The target is a lipocalin-like domain-containing protein from Ignavibacteria, and the sequence used here may cover just one domain of it.

Target sequence: MNCFNSYFFLFLIFIAGNITAQSESSFNANFDLSRVEGVWIIDLRPTPDSEPYLKEFVIENIEGNSFSGIFYDTDFENGSFNLSWDKLYFAFTTKDASNTYFHSGYVEEEIMYGISFSPERSFTAPWRGKKND

Its site combines strand residues such as Phe71, Phe123 and Trp127, loop residues such as Leu44, Pro46, Tyr53 and Tyr72, and a helical turn carrying Arg121. The binder is a nanobody, numbered sequentially along its chain and not by an antibody scheme. Every structure and outcome here is computed, and none rests on a binding measurement.

Starting nanobody: QVQLQESGGGLVQAGGSLRLSCAVSGISISVLQMYWYRQAPGKQRELVAIINPYGITKYADSAKGRFTISRDNTKNTVYLQMDNLKPEDTAVYYCNALYGMKDYWGQGTQVTVSS

Here is the predicted structure of the unmutated complex.
């Protein structure tokens, strides 16, 4: 009796022989954070039809699941990764003299996908980024 | 290079009306979310009205039903029509443009509502 299926904490089921057809909910803890650290070029265009509006998102000081950096010339220290999923998810906030913004997103296949949000301003804006290597 | 210039403020009796204008240069407002804010003496600046590039509007509770934000993309200008003005509407009114999370501010225009 050696056929035992196993599955991941999402929707995984252990399979016989320790061979698993893992879903996207499998343990995917093999993120290379050194490749995430550094400068990402992000496009903050105001509408899909606007010309590109390229800015920097700098990820630095990665310690465990925490990070700090610079987003569009604004420093932040409260970045948080979630490494338990099939993509590298992140969230942080920025605050300038007038406004606070909440940012979240994920990295998939060398592309960063983000969304920025300010509830008081009725402002929601998606954006994409690519590593500046 | 981006500049916002408010105009249309002044002294008005309670119950009266004013129309503020915000002329924008250096970028087209057609792609911008535009705002009116105000700041009364001794108070924090507060949001009054929002208009997005598609013409969808939102108002602070204090302005709803009395104020109307609008845009004229051909004149690159945003307006705030203020009706049934009250003394508590006395403030400096600021135009604000949001471009890719960068805020551009005008210098403000004074609105004074006498009782």
């Amino acid at each position: 009796m050696n056929c035992f299926n196993s599955y991941f904490f999402l929707f995984l089921i252990f399979i016989a022989g320790n061979i698993t057809a893992q879903s996207e909910s499998s343990f995917n803890a093999n993120f290379d954070l050194s490749r995430v650290e550094g400068v990402w070029i992000i496009d903050l265009r105001p509408t899909p039809d606007s010309e590109p509006y390229l800015k920097e998102f700098v990820i630095e000081n990665i310690e465990g699941n925490s990070f700090s950096g610079i987003f569009y010339d604004t420093d932040f220290e409260n970045g948080s990764f979630n490494l338990s999923w099939d993509k590298l998810y992140f969230a942080f906030t920025t605050k300038d003299a007038s406004n606070t913004y909440f940012h979240s997103g994920y990295v998939e296949e060398e592309i960063m996908y983000g969304i920025s949000f300010s509830p008081e301003r009725s402002f929601t804006a998606p954006w994409r980024g690519k590593k500046n290597d | 290079q981006v500049q916002l210039q408010e105009s249309g403020g002044g002294l008005v009796q309670a119950g009266g009306s004013l129309r503020l204008s915000c002329a924008v240069s250096g970028i087209s407002i057609s792609v911008l979310q535009m705002y009116w804010y105000r700041q009364a003496p001794g108070k924090q600046r507060e949001l009054v009205a929002i208009i997005n590039p598609y013409g969808i509007t939102k108002y602070a509770d204090s302005a709803k039903g009395r104020f109307t934000i609008s845009r004229d993309n051909t004149k690159n200008t945003v307006y705030l029509q203020m009706d049934n003005l009250k003394p508590e509407d006395t403030a400096v009114y600021y135009c604000n443009a949001l471009y890719g999370m960068k805020d551009y501010w005008g210098q403000g225009t004074q609105v004074t509502v006498s009782s």

Each step mutates the working design, the best nanobody so far, and is compared with it. Mutated residues always belong to the binder.

The first step puts aspartate in place of Tyr35 in CDR1 and leucine in place of Gly100 in CDR3. Tyr35 lies against target Arg121 and hydrogen-bonds to its backbone, while Gly100 only grazes target Leu44 and Pro46. The modelled interface deteriorates sharply, with no reliable placement of the binder. Losing the tyrosine is a plausible cause, though the mutations cannot be separated.

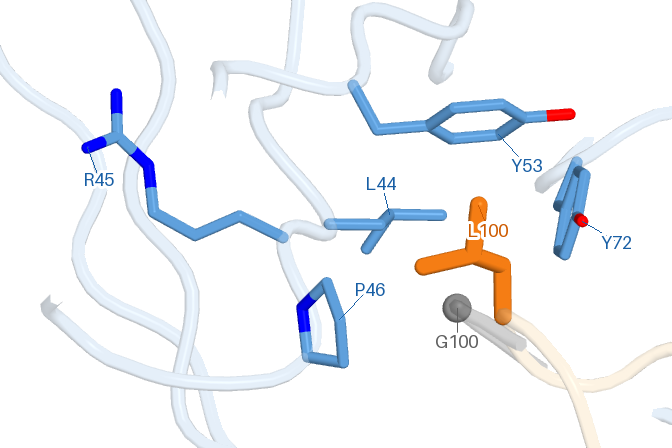
Leucine in place of Gly100 near target Leu44, Pro46 and Tyr72, with the old side chain gray, the new one orange and the target's residues blue. Dashes in these pictures mark polar contacts in a single prediction; a bond that most other predictions lack is treated as absent in the text.

Next come asparagine in place of Gln33 in CDR1 and alanine in place of Leu98 in CDR3. Gln33 hydrogen-bonds to the backbone of target Arg121 and Ser122, and Leu98 rests on target Arg121 and Phe123. The modelled interface holds about level, so the working design stays. Both shorter side chains make only faint contact, suggesting that the original interactions are dispensable.

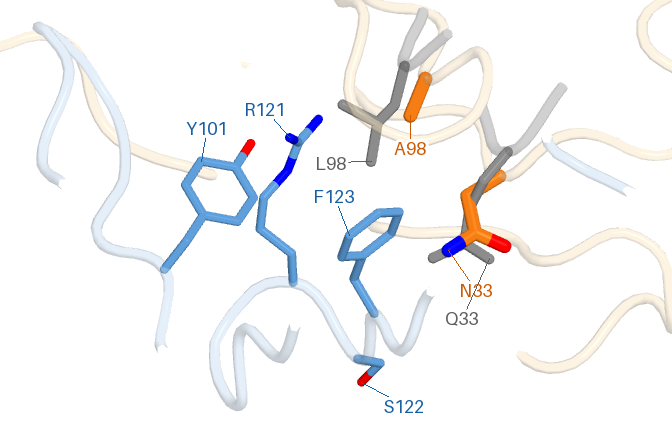
Asparagine in place of Gln33 and alanine in place of Leu98, by target Arg121, Ser122 and Phe123.

Proline in place of Leu98 alters the same contact with target Arg121 and Phe123. Here the modelled interface deteriorates. Proline makes no lasting contact, but since alanine is tolerated with very little, its constraint on the backbone is the likelier problem.

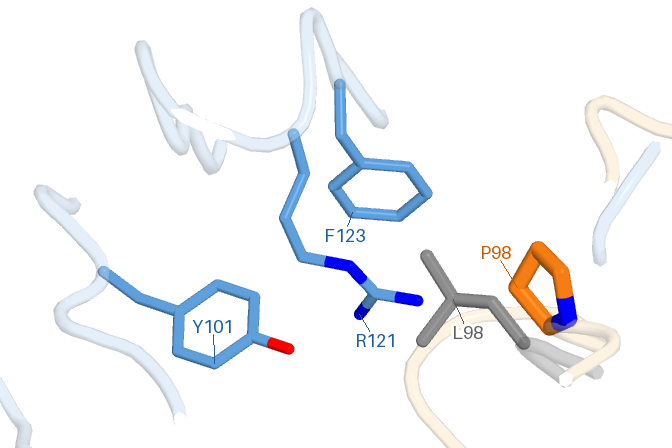
Proline in place of Leu98, by target Arg121 and Phe123.

Glutamate in place of Leu98 brings a negative charge to that spot between target Arg121 and Phe123. The deterioration is severe, and the binder finds no dependable position. Partly burying a carboxylate may cost more than the nearby arginine can repay.

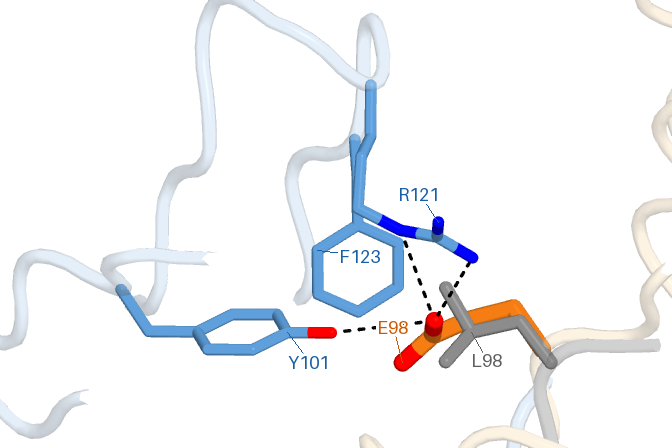
Glutamate in place of Leu98, by target Tyr101, Arg121 and Phe123.

Another step pairs arginine in place of Tyr35, which holds target Arg121, with threonine in place of Met101 in CDR3. The methionine nestles among target Leu44, Phe71, Tyr72, Tyr101, Ser116 and Phe123. The modelled interface deteriorates greatly, leaving no trustworthy pose. Either mutation could be responsible: arginine would face a like charge, and threonine is short and polar for such a greasy patch.

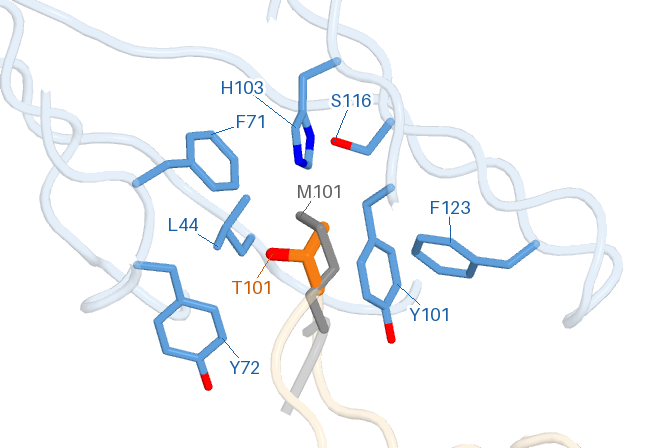
Threonine in place of Met101, among target Leu44, Phe71, Tyr72 and Phe123.

Glutamate in place of Lys58 in CDR2 comes with arginine in place of Gly100. The lysine hydrogen-bonds to target Ser122, and the glycine skims target Leu44 and Pro46. The modelled interface is essentially unchanged, and neither mutation is kept. Glu58 retains the hydrogen bond, so charge seems unimportant there. Arg100 leans on target Tyr53 and bonds through its backbone to target Tyr72, while binder Ile50 loses its packing with target Arg121.

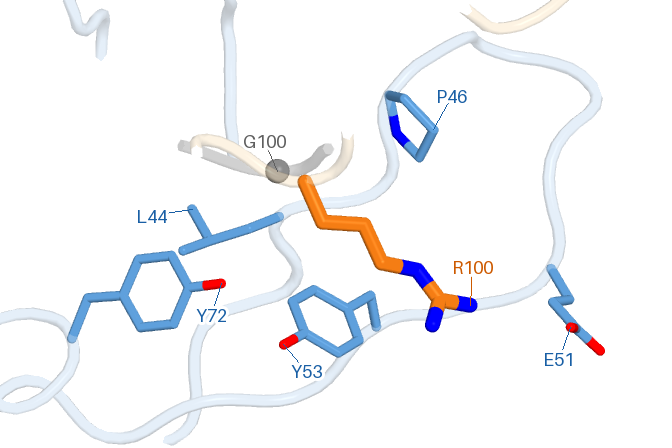
Arginine in place of Gly100, near target Pro46, Tyr53 and Tyr72.

Tryptophan in place of Asn96 in CDR3 replaces a hydrogen-bond partner of target Arg121. A steep deterioration follows, with no credible modelled complex. The bulky ring probably crowds the space that the arginine occupies.

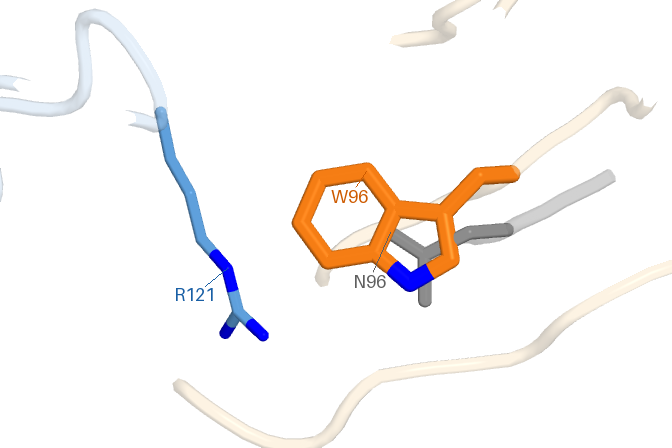
Tryptophan in place of Asn96, beside target Arg121.

Phenylalanine in place of Leu98 sets a ring where leucine meets target Arg121 and Phe123. This leaves the modelled interface much as it was, and leucine stays. The ring keeps both contacts and reaches target Tyr101, but binder Met101 loses target Tyr72, which may offset the gain.

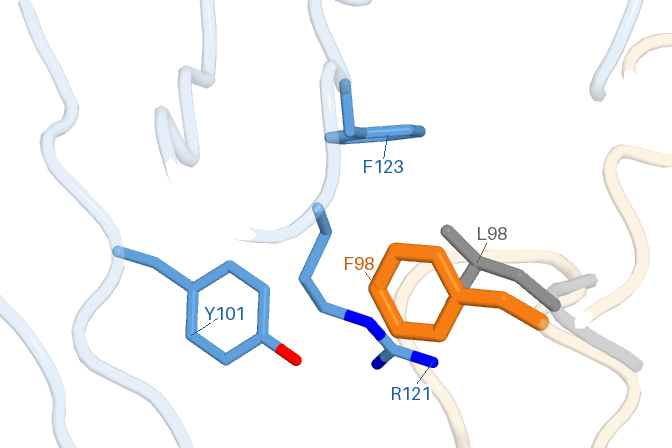
Phenylalanine in place of Leu98, by target Tyr101, Arg121 and Phe123.

Isoleucine in place of Pro53 changes a CDR2 residue with no consistent target contact. The modelled interface improves, and Ile53 enters the working design. It makes no consistent contact either. Binder Met101 gains a backbone hydrogen bond to target Tyr72 and loses target Tyr101, while binder Lys102 comes off target Tyr72. The contacts do not explain the gain, although removing proline may relax the loop.

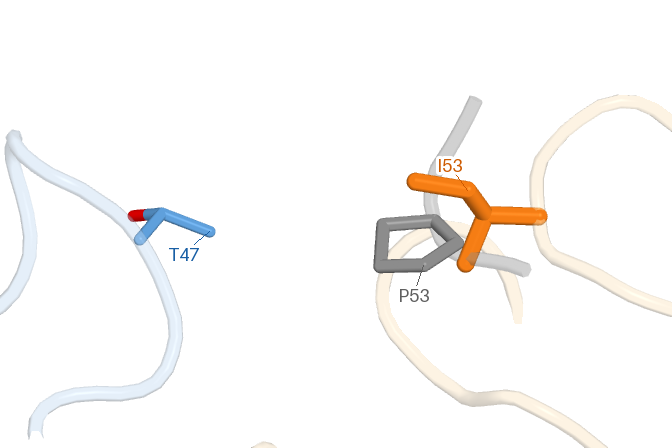
Isoleucine in place of Pro53, near target Thr47.

Two CDR2 mutations follow, histidine in place of Ile50 and asparagine in place of Lys58. Ile50 sits against target Arg121, and Lys58 now only brushes target Pro119 and Ser122. With this pair the modelled interface deteriorates. Both new residues touch the target lightly, binder Gln33 loses its bond to target Arg121, and binder Met101 loses its packing with target Phe71 and its bond to Tyr72. The binder may be seated less snugly.

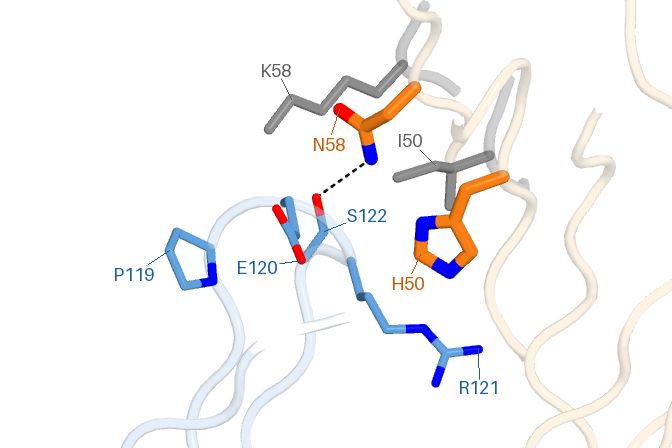
Histidine in place of Ile50 and asparagine in place of Lys58, near target Pro119, Arg121 and Ser122.

Valine in place of Ile29 in CDR1 is combined with arginine in place of Tyr99 in CDR3. Ile29 has no regular contact, and Tyr99 lies on target Pro46. The modelled interface neither improves nor deteriorates appreciably, so both are set aside. Val29 stays clear of the target, while Arg99 lies along target Tyr53 and makes a backbone hydrogen bond to target Tyr72. Binder Met101 loses its own bond to that residue, so this looks like an exchange of contacts.

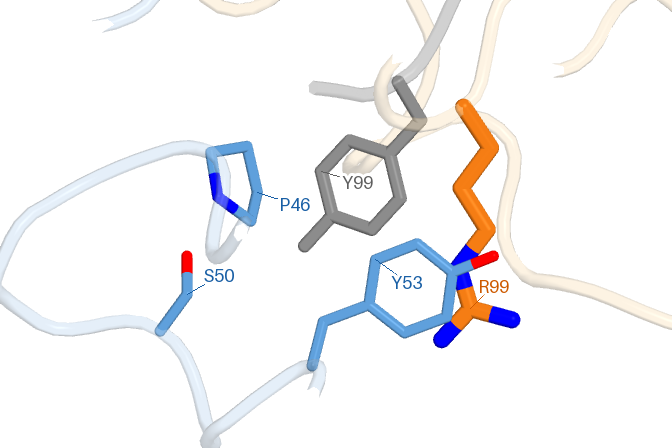
Arginine in place of Tyr99, near target Pro46, Ser50 and Tyr53.

Glutamate in place of Leu98 returns, now alongside Ile53, with the leucine still against target Arg121 and Phe123. The modelled interface deteriorates, though less drastically than before. This time glutamate forms a salt bridge with the arginine and touches the phenylalanine. Even so, the ion pair apparently fails to pay for stripping water from the charge.

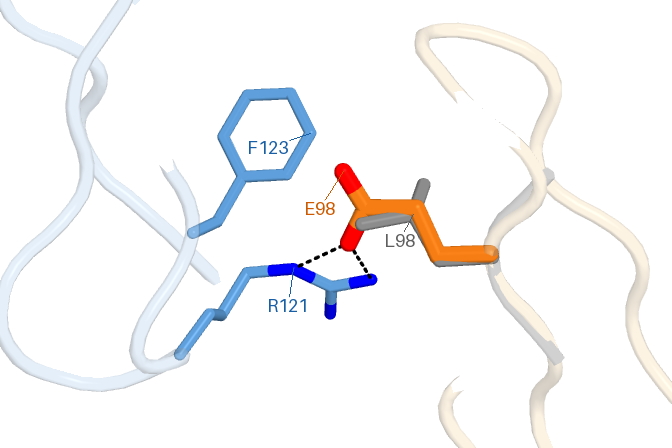
Glutamate in place of Leu98, by target Arg121 and Phe123.

The next step has tryptophan in place of Tyr35 and phenylalanine in place of Leu98. Both original residues flank target Arg121, with Tyr35 bonded to its backbone and Leu98 also touching target Phe123. The result is a large deterioration of the modelled interface. Trp35 still covers the arginine but lacks the hydrogen bond, and binder Met101 lets go of target Tyr72. Phe98 repeats the contacts it made when tolerated alone, so suspicion falls on the tryptophan.

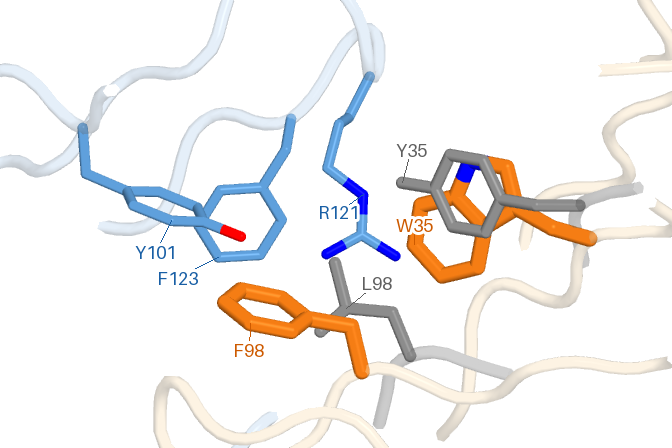
Tryptophan in place of Tyr35 and phenylalanine in place of Leu98, by target Tyr101, Arg121 and Phe123.

Leucine in place of Val31 in CDR1 accompanies phenylalanine in place of Gly100. Val31 has no stable contact, and Gly100 just skirts target Pro46 and Phe123. The modelled interface improves, and both mutations join the working design. The pose shifts, with Leu31 meeting target Pro46 and Phe100 settling among target Leu44, Phe71, Ser116, Phe123, Ala125 and Trp127. Binder Met101 gives up target Leu44 and regains target Tyr101. Filling this largely hydrophobic pocket is a likely benefit, though the pair shares the credit.

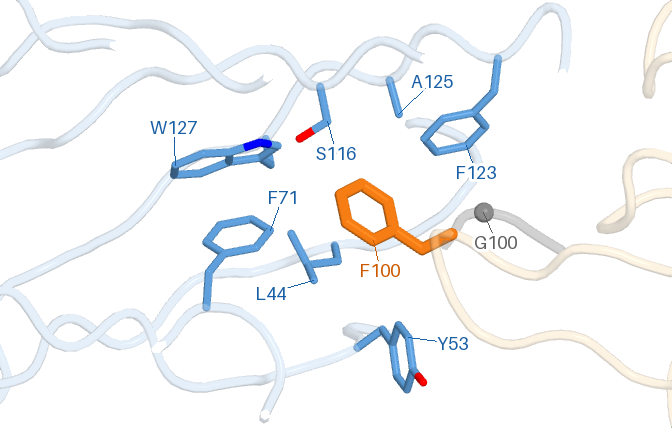
Phenylalanine in place of Gly100, among target Leu44, Phe71, Phe123 and Trp127.

Leucine in place of Phe100 then replaces the ring lying in that pocket, against target Phe71, Phe123 and Trp127. On this mutation alone, the modelled interface deteriorates. Leucine sits outside the pocket, by target Pro46 and Tyr53 with a backbone bond to target Tyr72, and binder Leu31 loses its contact. The pocket seems to call for a large flat ring as well as hydrophobicity.

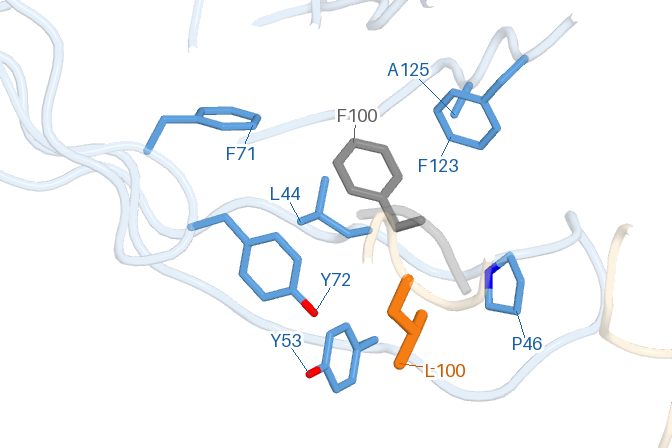
Leucine in place of Phe100, near target Pro46, Tyr53, Phe71 and Phe123.

Tryptophan in place of Ile50 is paired with tyrosine in place of Phe100. Ile50 now only grazes target Arg121 and Ser122, while Phe100 fills the pocket. The modelled interface deteriorates heavily. Yet Trp50 rests on target Ser122, and Tyr100 keeps the pocket contacts while adding hydrogen bonds to target Ser116 and Trp127. The contacts offer no explanation; the buried hydroxyl or the tryptophan's bulk could be at fault.

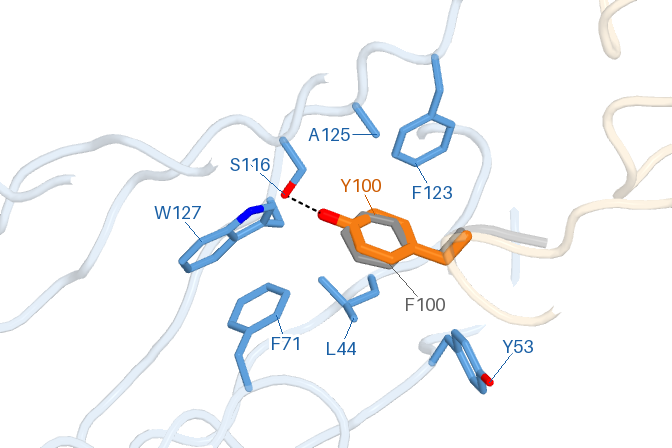
Tyrosine in place of Phe100, among target Phe71, Ser116, Phe123 and Trp127.

In CDR3, tyrosine in place of Asn96 comes with glutamine in place of Asp103. Asn96 hydrogen-bonds to target Arg121, and Asp103 forms a salt bridge with it while lying near the like-charged target Asp96. Here the modelled interface deteriorates by a wide margin. Both new residues hydrogen-bond to the arginine, and Gln103 also bonds to target Asp96, but the salt bridge is gone. That loss, or crowding by another large ring at position 96, probably outweighs the relief from repulsion.

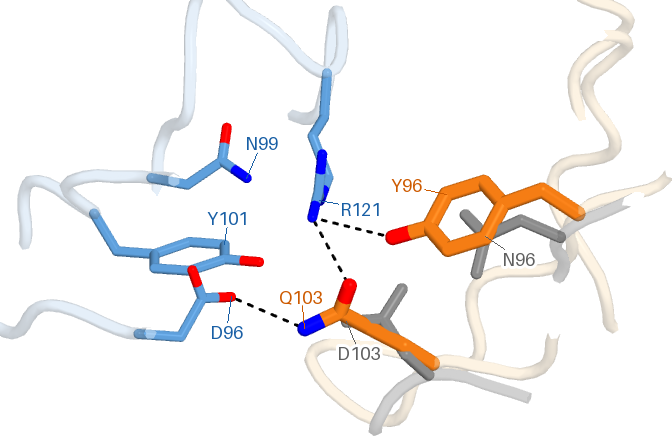
Tyrosine in place of Asn96 and glutamine in place of Asp103, near target Asp96 and Arg121.

Isoleucine in place of Gln33 is tried with arginine in place of Tyr99. Gln33 bonds to the backbone of target Arg121 and Ser122, and Tyr99 contacts target Pro46 and Tyr53. The modelled interface improves, and both are kept. Ile33 trades the hydrogen bonds for nonpolar contact with target Phe123. Arg99 lies on target Tyr53 with a backbone bond to target Tyr72, and binder Met101 reaches target Thr94. Arg99 brought no gain in its earlier pairing, which hints at Ile33, but neither is isolated and the pose has since shifted.

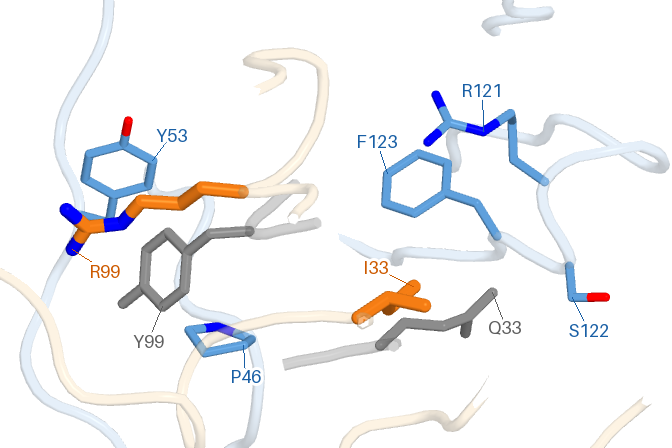
Isoleucine in place of Gln33 and arginine in place of Tyr99, near target Tyr53, Arg121 and Phe123.

This is the best design overall, carrying Leu31, Ile33, Ile53, Arg99 and Phe100. Its modelled interface is confidently predicted and far better than the starting one.

Final nanobody: QVQLQESGGGLVQAGGSLRLSCAVSGISISLLIMYWYRQAPGKQRELVAIINIYGITKYADSAKGRFTISRDNTKNTVYLQMDNLKPEDTAVYYCNALRFMKDYWGQGTQVTVSS

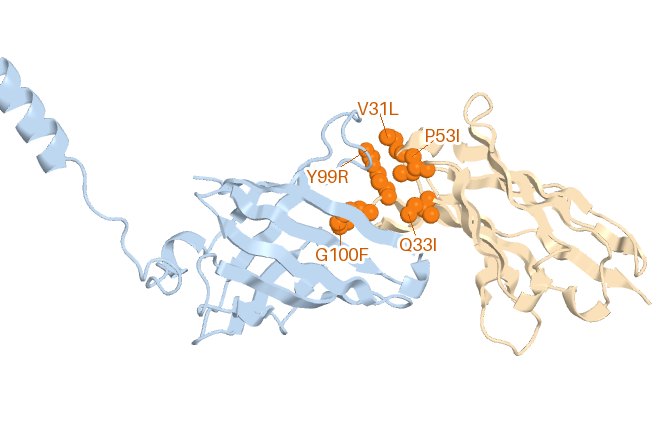
The whole final complex, with the target pale blue, the binder pale orange and the side chains that differ from the start as orange spheres.

The predictions favor a binder that surrounds target Arg121 and fills the hydrophobic pocket nearby. Around the arginine, they favor binder Tyr35, framework Tyr37 and a compact Asn96 as hydrogen-bond partners, with Asp103 supplying the countercharge. For the pocket lined by target Leu44, Phe71, Phe123 and Trp127, they favor phenylalanine at binder position 100, with Met101 covering adjacent aromatic residues. Nonpolar side chains suit binder positions 31, 33 and 98, and the preferred design has arginine at 99 and isoleucine at 53.

The predictions disfavor glutamate or proline at binder position 98, tryptophan at 96 and leucine at 100. On the weaker evidence of paired mutations, they also argue against replacing binder Tyr35, Ile50, Met101 or Asp103. An added hydrogen bond or salt bridge is not enough by itself to improve the modelled interface.